Researcher: The target is a histidine kinase from Streptosporangiales: MRGGQSLAEALEGCLAEWSEQTGIAVETWALPATDVPSPVSSGVMTTMREALSNVEKHSRARTVSVAVTVGRSGLRMTISDNGQGFTLTRAGRGIARMRAAFAEIGGSLSVSSVLGEGTTVTGTVPTRR

The starting antibody Fv, numbered sequentially along each chain, is: VH: QVQLQESGPGLVKPSETLSLTCTVSGFSLTSYDLHWVRQAPGKGLEWLGVILNGSITYYNTPFTSRLTISVDTSKNQFSLKLSSVTAADTAVYYCARENPFALDHWGQGTLVTVSS VL: EIVLTQSPDFQSVTPKEKVTITCRASQSVQKILHWYQQKPDQSPKLLIKHAKTLESGIPSRFSGSGSGTDFTLTINSLEAEDAATYYCQQSFDLTWTFGQGTKLEIK

The two are predicted to dock like this:
């Protein structure tokens, strides 16, 4: 992320560039209306790039749906594709990186992948005081 | 096949703890966010809380001091405990699975009556 | 808390009519609003997710629209089996809320 850029602007740019380069359509359900601390935004962007890389390399999806919301209870992100799904042996290290990125910022991340149905990555960072 | 089924006592005395279990099959408890929702007789749906990825819980504000949601992965179950119940806690209680942002699978619901 | 207000609370309807139910959010939920159908003595059933996406297995006479604060569920040609209570629900915040419900009955 560039300095002074909001997380929403960074996500928009990342998704637009990725969609143009890959030819895979992106449907956006929500983007953050408010900013977050720099470590949180960095973890989100790291996870987004890894998840999109997995979609490109493994899914054969034509569409990816994205939501990133920030509310009083915290941040939530979801990346869901309509591709074929994938196996743990190929995506295991990518999943581990995404989980580590969210764990580092105090959150958690899960991945659900079903052969023939697609893959969903969901991460949450609860509000801390 | 994704299934959720609530179980527990149908009658609870005032001031006691309401305890329900949801048994799941067809998916991994720790790969989905799991919710409890209730509905008082003749009333609308009321969200109680969620357990995210089998570990992090959020509760609806009125319930933060009384509600506990937990998982037992060895039994494919997650549970609800609601302490200090009153007649106002009489409702049908549903467990449900979230598939990002929406509740795509619901249990059948179980009526719990709080009465002396 | 994000409050969802449905309109109307109750509507008596005739088969084959077009029926419109609205949901207004107290603040923007972007597209993170969903619709459920609940028939008497049954669990709620997901109809529409993310404002307009029809859930698998739901008849095409159901459609959703809207974004931000104003959302609509439409039943284009009502069937008798559509007599039910309908709820909107937001999950934009981690604290979820439902609308108060809209009951449709057949005349």
């Amino acid at each position: 992320m560039r300095g002074g850029q909001s997380l929403a602007e960074a996500l928009e740019g990342c998704l637009a560039e990725w969609s143009e380069q890959t030819g895979i359509a992106v449907e956006t359900w929500a983007l953050p209306a408010t900013d977050v601390p720099s470590p949180v935004s960095s973890g989100v962007m790291t996870t987004m790039r890894e998840a999109l890389s997995n979609v490109e390399k493994h899914s054969r999806a034509r569409t990816v749906s994205v939501a990133v919301t920030v509310g009083r209870s915290g941040l939530r992100m979801t990346i869901s594709d309509n591709g074929q799904g994938f196996t743990l042996t190929r995506a295991g290290r990518g999943i581990a990186r995404m989980r580590a990125a969210f764990a580092e910022i105090g959150g958690s991340l899960s991945v659900s992948s079903v052969l023939g149905e697609g893959t969903t990555v969901t991460g949450t960072v609860p509000t801390r005081r | 096949q994704v299934q959720l089924q609530e179980s527990g006592p149908g009658l609870v005395k005032p001031s006691e703890t309401l305890s329900l279990t949801c048994t799941v099959s067809g998916f991994s408890l720790t790969s989905y966010d799991l919710h409890w929702v209730r509905q008082a007789p003749g009333k609308g749906l009321e969200w109680l809380g969620v357990i995210l990825n089998g570990s992090i819980t959020y509760y609806n504000t009125p319930f933060t001091s009384r509600l506990t949601i937990s998982v037992d992965t060895s039994k494919n179950q997650f549970s609800l405990k609601l302490s200090s119940v009153t007649a106002a806690d009489t409702a049908v209680y549903y467990c449900a699975r979230e598939n990002p942002f929406a509740l795509d699978h619901w249990g059948q619901g179980t009526l719990v009556t709080v009465s002396s | 808390e994000i409050v969802l207000t449905q309109s109307p609370d109750f509507q008596s309807v005739t088969p084959k009519e077009k029926v419109t139910i609205t949901c207004r959010a107290s603040q923007s939920v972007q597209k993170i609003l969903h619709w459920y159908q609940q028939k008497p003595d049954q669990s709620p059933k997901l109809l529409i997710k993310h404002a307009k996406t029809l859930e698998s297995g739901i008849p095409s006479r159901f459609s959703g629209s809207g974004s931000g604060t104003d959302f609509t569920l439409t039943i284009n040609s009502l069937e008798a089996e559509d007599a039910a209570t309908y709820y909107c629900q937001q999950s934009f915040d981690l604290t979820w809320t439902f609308g108060q419900g809209t009951k449709l009955e057949i005349k």

Modeller: Every structure and effect here comes from a computed prediction, not a measurement.

Researcher: Is the binder weaker or stronger with heavy Y32->V?

Modeller: Neither, by prediction. The CDR-H1 tyrosine hydrogen-bonds to target S112, while the shorter valine makes no lasting contact, so that bond seems dispensable. The starting design remains the current lead.

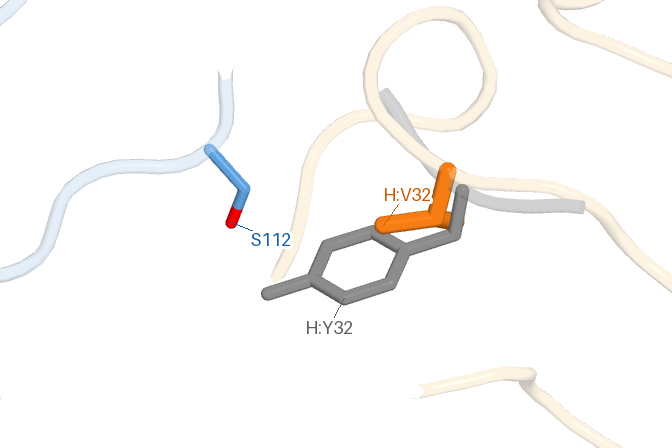
Heavy Y32->V beside target S112, with the old side chain gray, the new one orange and target residues blue. Dashes in these pictures mark polar contacts in a single prediction; a bond that most other predictions lack is treated as absent in the text.

Researcher: Does the variant with heavy N53->H and light Q30->Y retain less affinity?

Modeller: Yes, it is predicted to retain far less, and both edits are dropped. Heavy N53 hydrogen-bonds to target S108 and S110, while light Q30 rests on target A30 and bonds to the L31 backbone. The variant cannot be placed reliably, so its contacts offer no explanation.

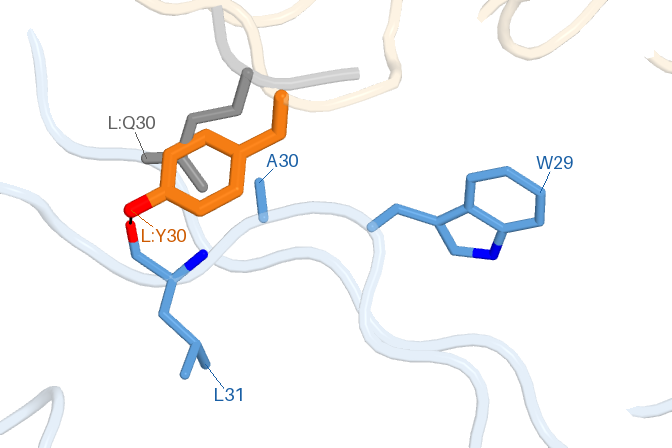
Light Q30->Y with target W29, A30 and L31.

Researcher: After heavy S31->N and heavy L52->Y, does binding go down?

Modeller: No, modelled binding goes up, and both edits enter the current lead. Heavy S31 only grazes the target, whereas N31 bonds through its backbone to target S112. In CDR-H2, tyrosine keeps leucine's contact with target T124 and adds packing and a hydrogen bond to R76, although heavy D33 loses its salt bridge there. An aromatic ring bearing a hydroxyl plausibly suits arginine, but this step isolates neither edit.

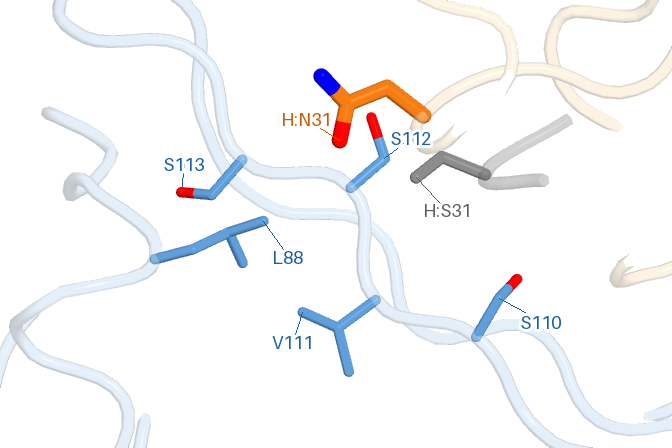
Heavy S31->N near target S110, V111 and S112.

Researcher: Estimate whether heavy N53->S with light I32->L improves, impairs or maintains binding.

Modeller: It is expected to maintain it, so the current lead stands. Serine, small and polar like asparagine, keeps the hydrogen bond to target S108 and adds one to S110. In CDR-L1, leucine covers target W29 and A30 as isoleucine does.

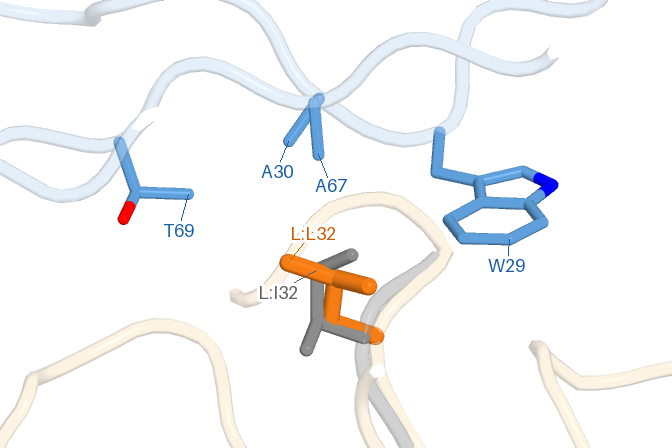
Light I32->L with target W29, A30, A67 and T69.

Researcher: Does the antibody bind better with light K31->I?

Modeller: No, far worse in the prediction, and the edit is discarded. Lysine lies against target W29, and their backbones share a hydrogen bond. Isoleucine hardly reaches W29, perhaps because branching near the backbone disturbs that pairing. Heavy Y52 also loses target R76, and new contacts elsewhere do not compensate.

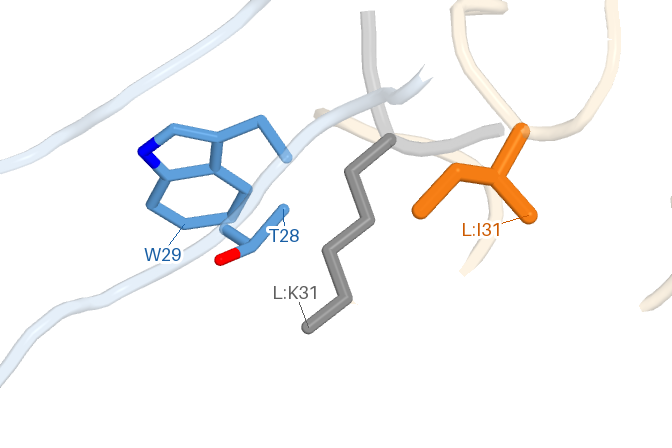
Light K31->I beside target T28 and W29.

Researcher: Do heavy N31->D and light I32->P weaken the interaction?

Modeller: Yes, the computed interaction weakens, so neither is kept. Aspartate loses asparagine's backbone hydrogen bond to target S112. Proline still touches target W29 and A30, though its ring may constrain the loop. Either edit could be responsible.

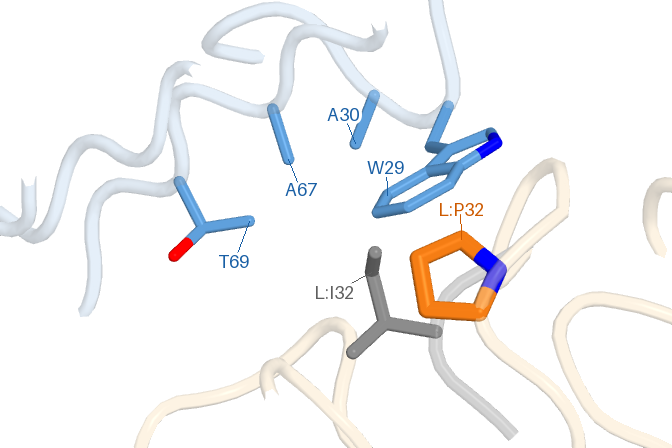
Light I32->P with target W29, A30, A67 and T69.

Researcher: Weaker or stronger with heavy P100->S?

Modeller: Neither, as modelled, and proline stays. This CDR-H3 residue trades packing against target T78 and T120 for contact with W29. Heavy N31 and Y52 lose hydrogen bonds while heavy Y32 gains packing on target S112, so the changes may balance.

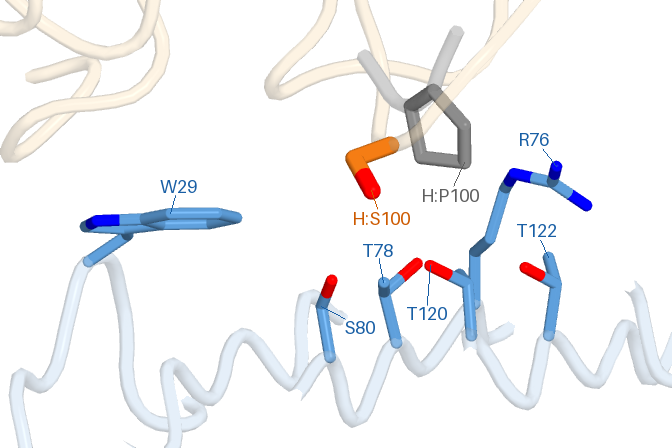
Heavy P100->S among target W29, T78 and T120.

Researcher: Does the heavy Y52->I variant hold less affinity than the current lead?

Modeller: Yes, far less predicted affinity, so tyrosine stays. Isoleucine preserves the contact with target T124 but neither touches nor bonds to R76. This single edit suggests that covering T124 is not enough and that reaching the arginine matters.

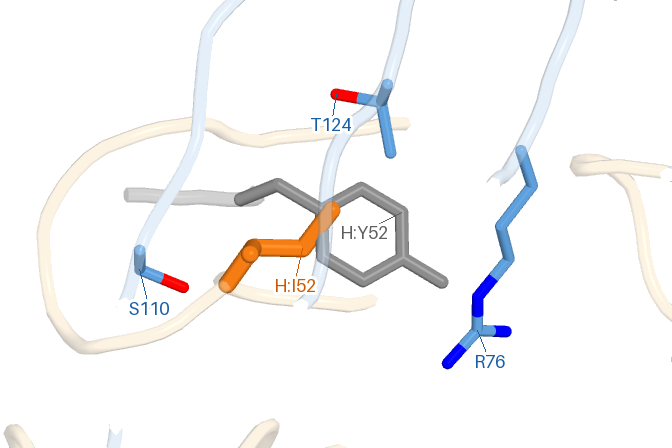
Heavy Y52->I with target R76, S110 and T124.

Researcher: Does binding drop after heavy F101->Q?

Modeller: No, it is predicted to rise, and the edit joins the current lead. The CDR-H3 phenylalanine contacts target W29, A67, R76 and T78, while glutamine keeps only the last two. Among other shifts, heavy Y58 gains a hydrogen bond to target T124 and heavy N53 loses one to S108. A slimmer, flexible side chain may let the loops settle better against the target's strands.

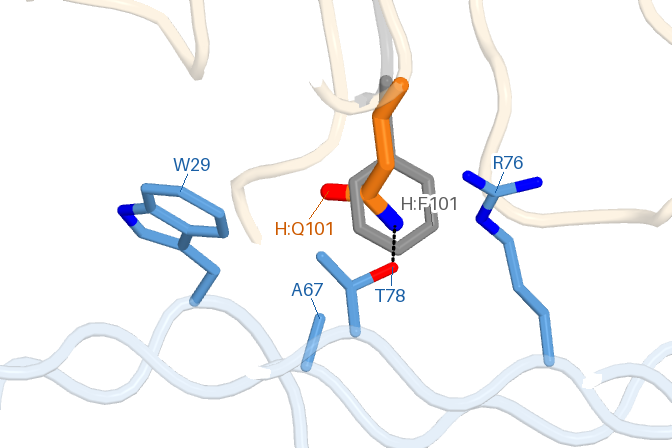
Heavy F101->Q with target W29, A67, R76 and T78.

Researcher: What is your estimate for heavy Y52->S?

Modeller: It is expected to impair binding and is not kept. Tyrosine bonds to target R76 and leans on T124, whereas serine appears too short to hold either. Heavy D33 regains its salt bridge to R76, but heavy Y58 loses its hold on T124.

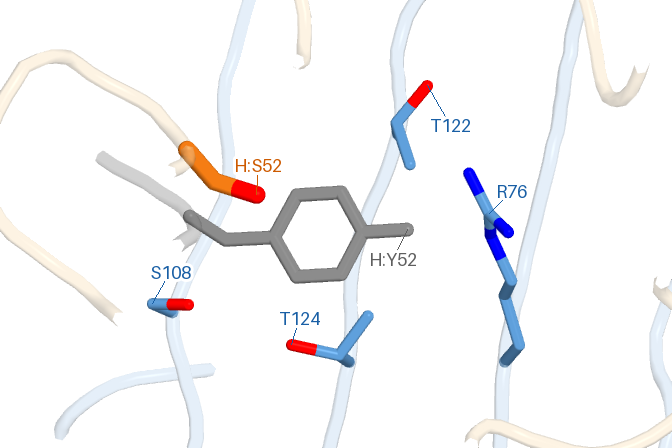
Heavy Y52->S with target R76, S108, T122 and T124.

Researcher: Is binding better with heavy N53->A and heavy Q101->M?

Modeller: No, it is computed to be about the same, leaving the current lead unchanged. Alanine sits against target S110, which asparagine only skims here. Methionine keeps glutamine's contact with target T78 and exchanges R76 for W29 and A67. Neither amide looks essential, although the edits could offset each other.

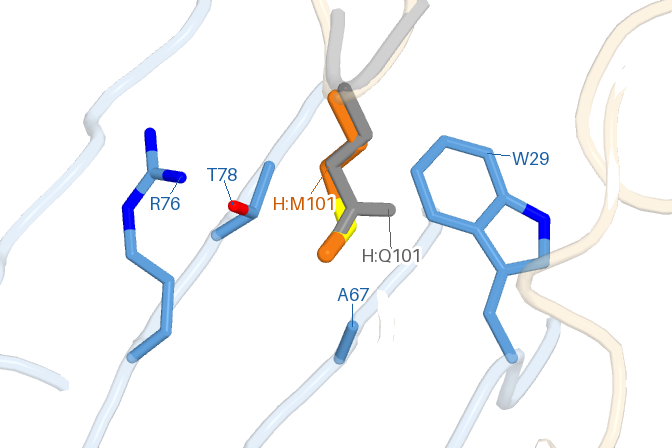
Heavy Q101->M with target W29, A67, R76 and T78.

Researcher: Do heavy N31->S and light W96->Y weaken the interaction?

Modeller: No, the modelled interaction tightens, and this becomes the current lead. In CDR-L3, tryptophan only brushes target R76, whereas tyrosine hydrogen-bonds to it. The restored heavy S31 replaces a backbone bond to target S112 with packing there and a bond to the V111 backbone. Heavy D33 recovers its salt bridge to R76 as heavy Y52 gives up its hydrogen bond. The new hydroxyl may help, but the credit belongs to the pair.

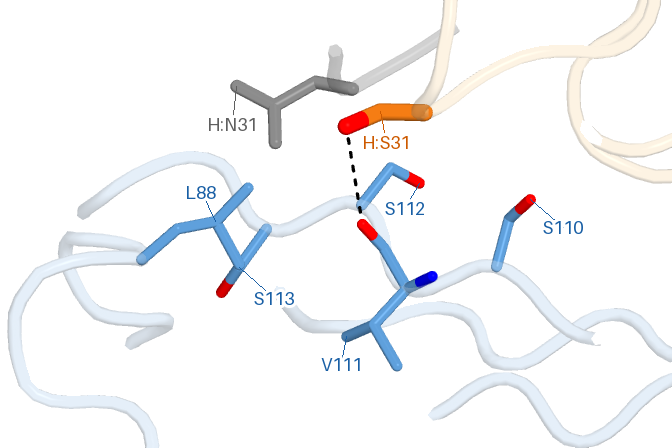
Heavy N31->S near target S110, V111 and S112.

Researcher: Is less affinity retained with heavy Y32->R and heavy Y52->F?

Modeller: Yes, less by prediction, and both are set aside. Arginine hydrogen-bonds to target S112 where tyrosine packs. Phenylalanine keeps target T124 but loses R76, and heavy Q101 leaves target T78. That fits a need to reach R76, though the new arginine may share the blame.

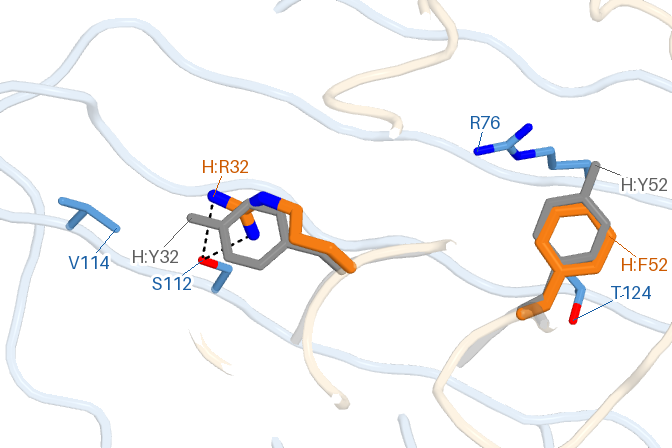
Heavy Y52->F and Y32->R with target R76, S112, V114 and T124.

Researcher: With light D93->Y and light Y96->W, does binding go down?

Modeller: Yes, predicted binding falls, so neither carries forward. Light D93 scarcely meets the target, while Y93 spreads over target G71 and S73 through R76, adding hydrogen bonds. Light W96, however, forfeits tyrosine's bond to R76. That loss may outweigh the gains, or the bulky Y93 may itself be costly, since heavy CDR-H1 contacts shift too.

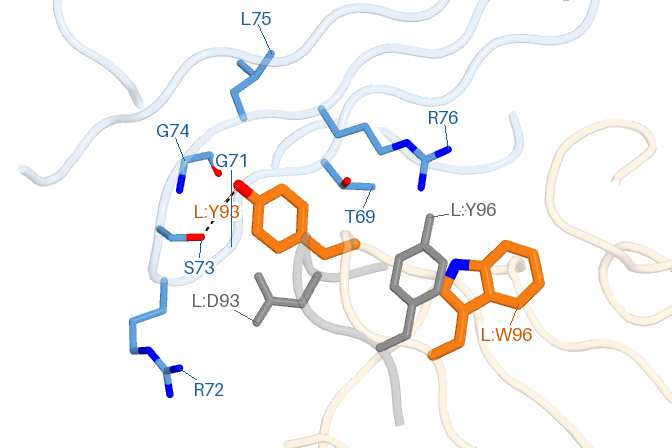
Light D93->Y and Y96->W with target G71, S73, G74, L75 and R76.

Researcher: Weaker or stronger with heavy T30->L and light K31->W?

Modeller: Weaker in the prediction, and the current lead stands. Leucine loses threonine's backbone hydrogen bond to target S110. Tryptophan preserves lysine's packing and backbone pairing with target W29, but heavy Y52 comes away from R76 and heavy N53 from S108 and L109. These losses fall on the heavy chain, yet either edit could cause them.

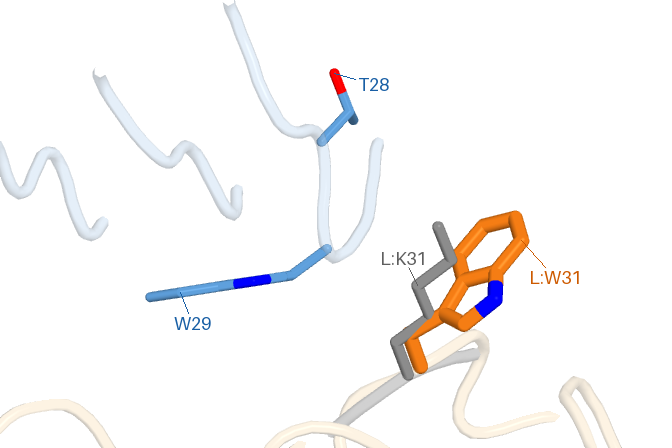
Light K31->W beside target T28 and W29.

Researcher: Which design comes out best overall?

Modeller: The one carrying heavy L52->Y, heavy F101->Q and light W96->Y. Its interface is modelled with confidence, and it is predicted to bind far better than the start: VH: QVQLQESGPGLVKPSETLSLTCTVSGFSLTSYDLHWVRQAPGKGLEWLGVIYNGSITYYNTPFTSRLTISVDTSKNQFSLKLSSVTAADTAVYYCARENPQALDHWGQGTLVTVSS VL: EIVLTQSPDFQSVTPKEKVTITCRASQSVQKILHWYQQKPDQSPKLLIKHAKTLESGIPSRFSGSGSGTDFTLTINSLEAEDAATYYCQQSFDLTYTFGQGTKLEIK

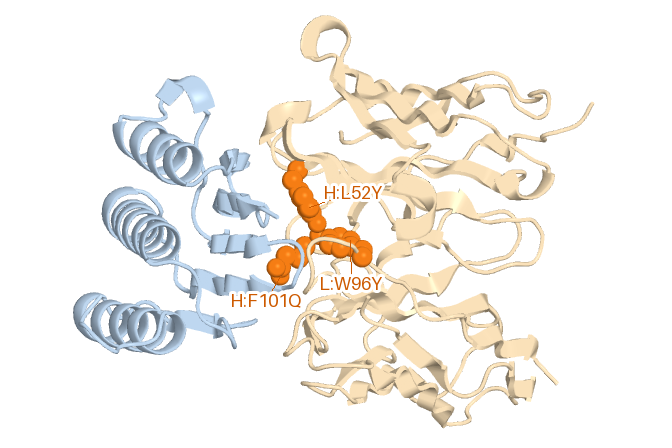
The final complex, with the target pale blue, the binder pale orange and side chains that differ from the start as orange spheres.

Researcher: What does this target want from a binder?

Modeller: The predictions favor surrounding target R76 with acids and tyrosines: salt bridges from heavy D33 and E98, packing from heavy Y52 and a hydrogen bond from light Y96. The evidence is clearest for heavy Y52, since light 96 never changes alone.

Target W29 and A30 form a second anchor, met by light Q30, the backbone of light K31 and an aliphatic side chain at light 32. Nearby, heavy 101 favors flexible glutamine over phenylalanine, and methionine appears tolerable. Heavy T30 and S31 bond along target S110 and V111, while heavy I56 and Y58 cover P126. Heavy 32 tolerates valine, heavy 100 serine, and heavy 53 small residues in paired edits.

The predictions argue against isoleucine or serine at heavy 52 and isoleucine at light 31. Heavy H53, heavy F52, light Y30 and light P32 are among the suspects seen only in pairs. Extra contacts alone do not ensure better predicted binding.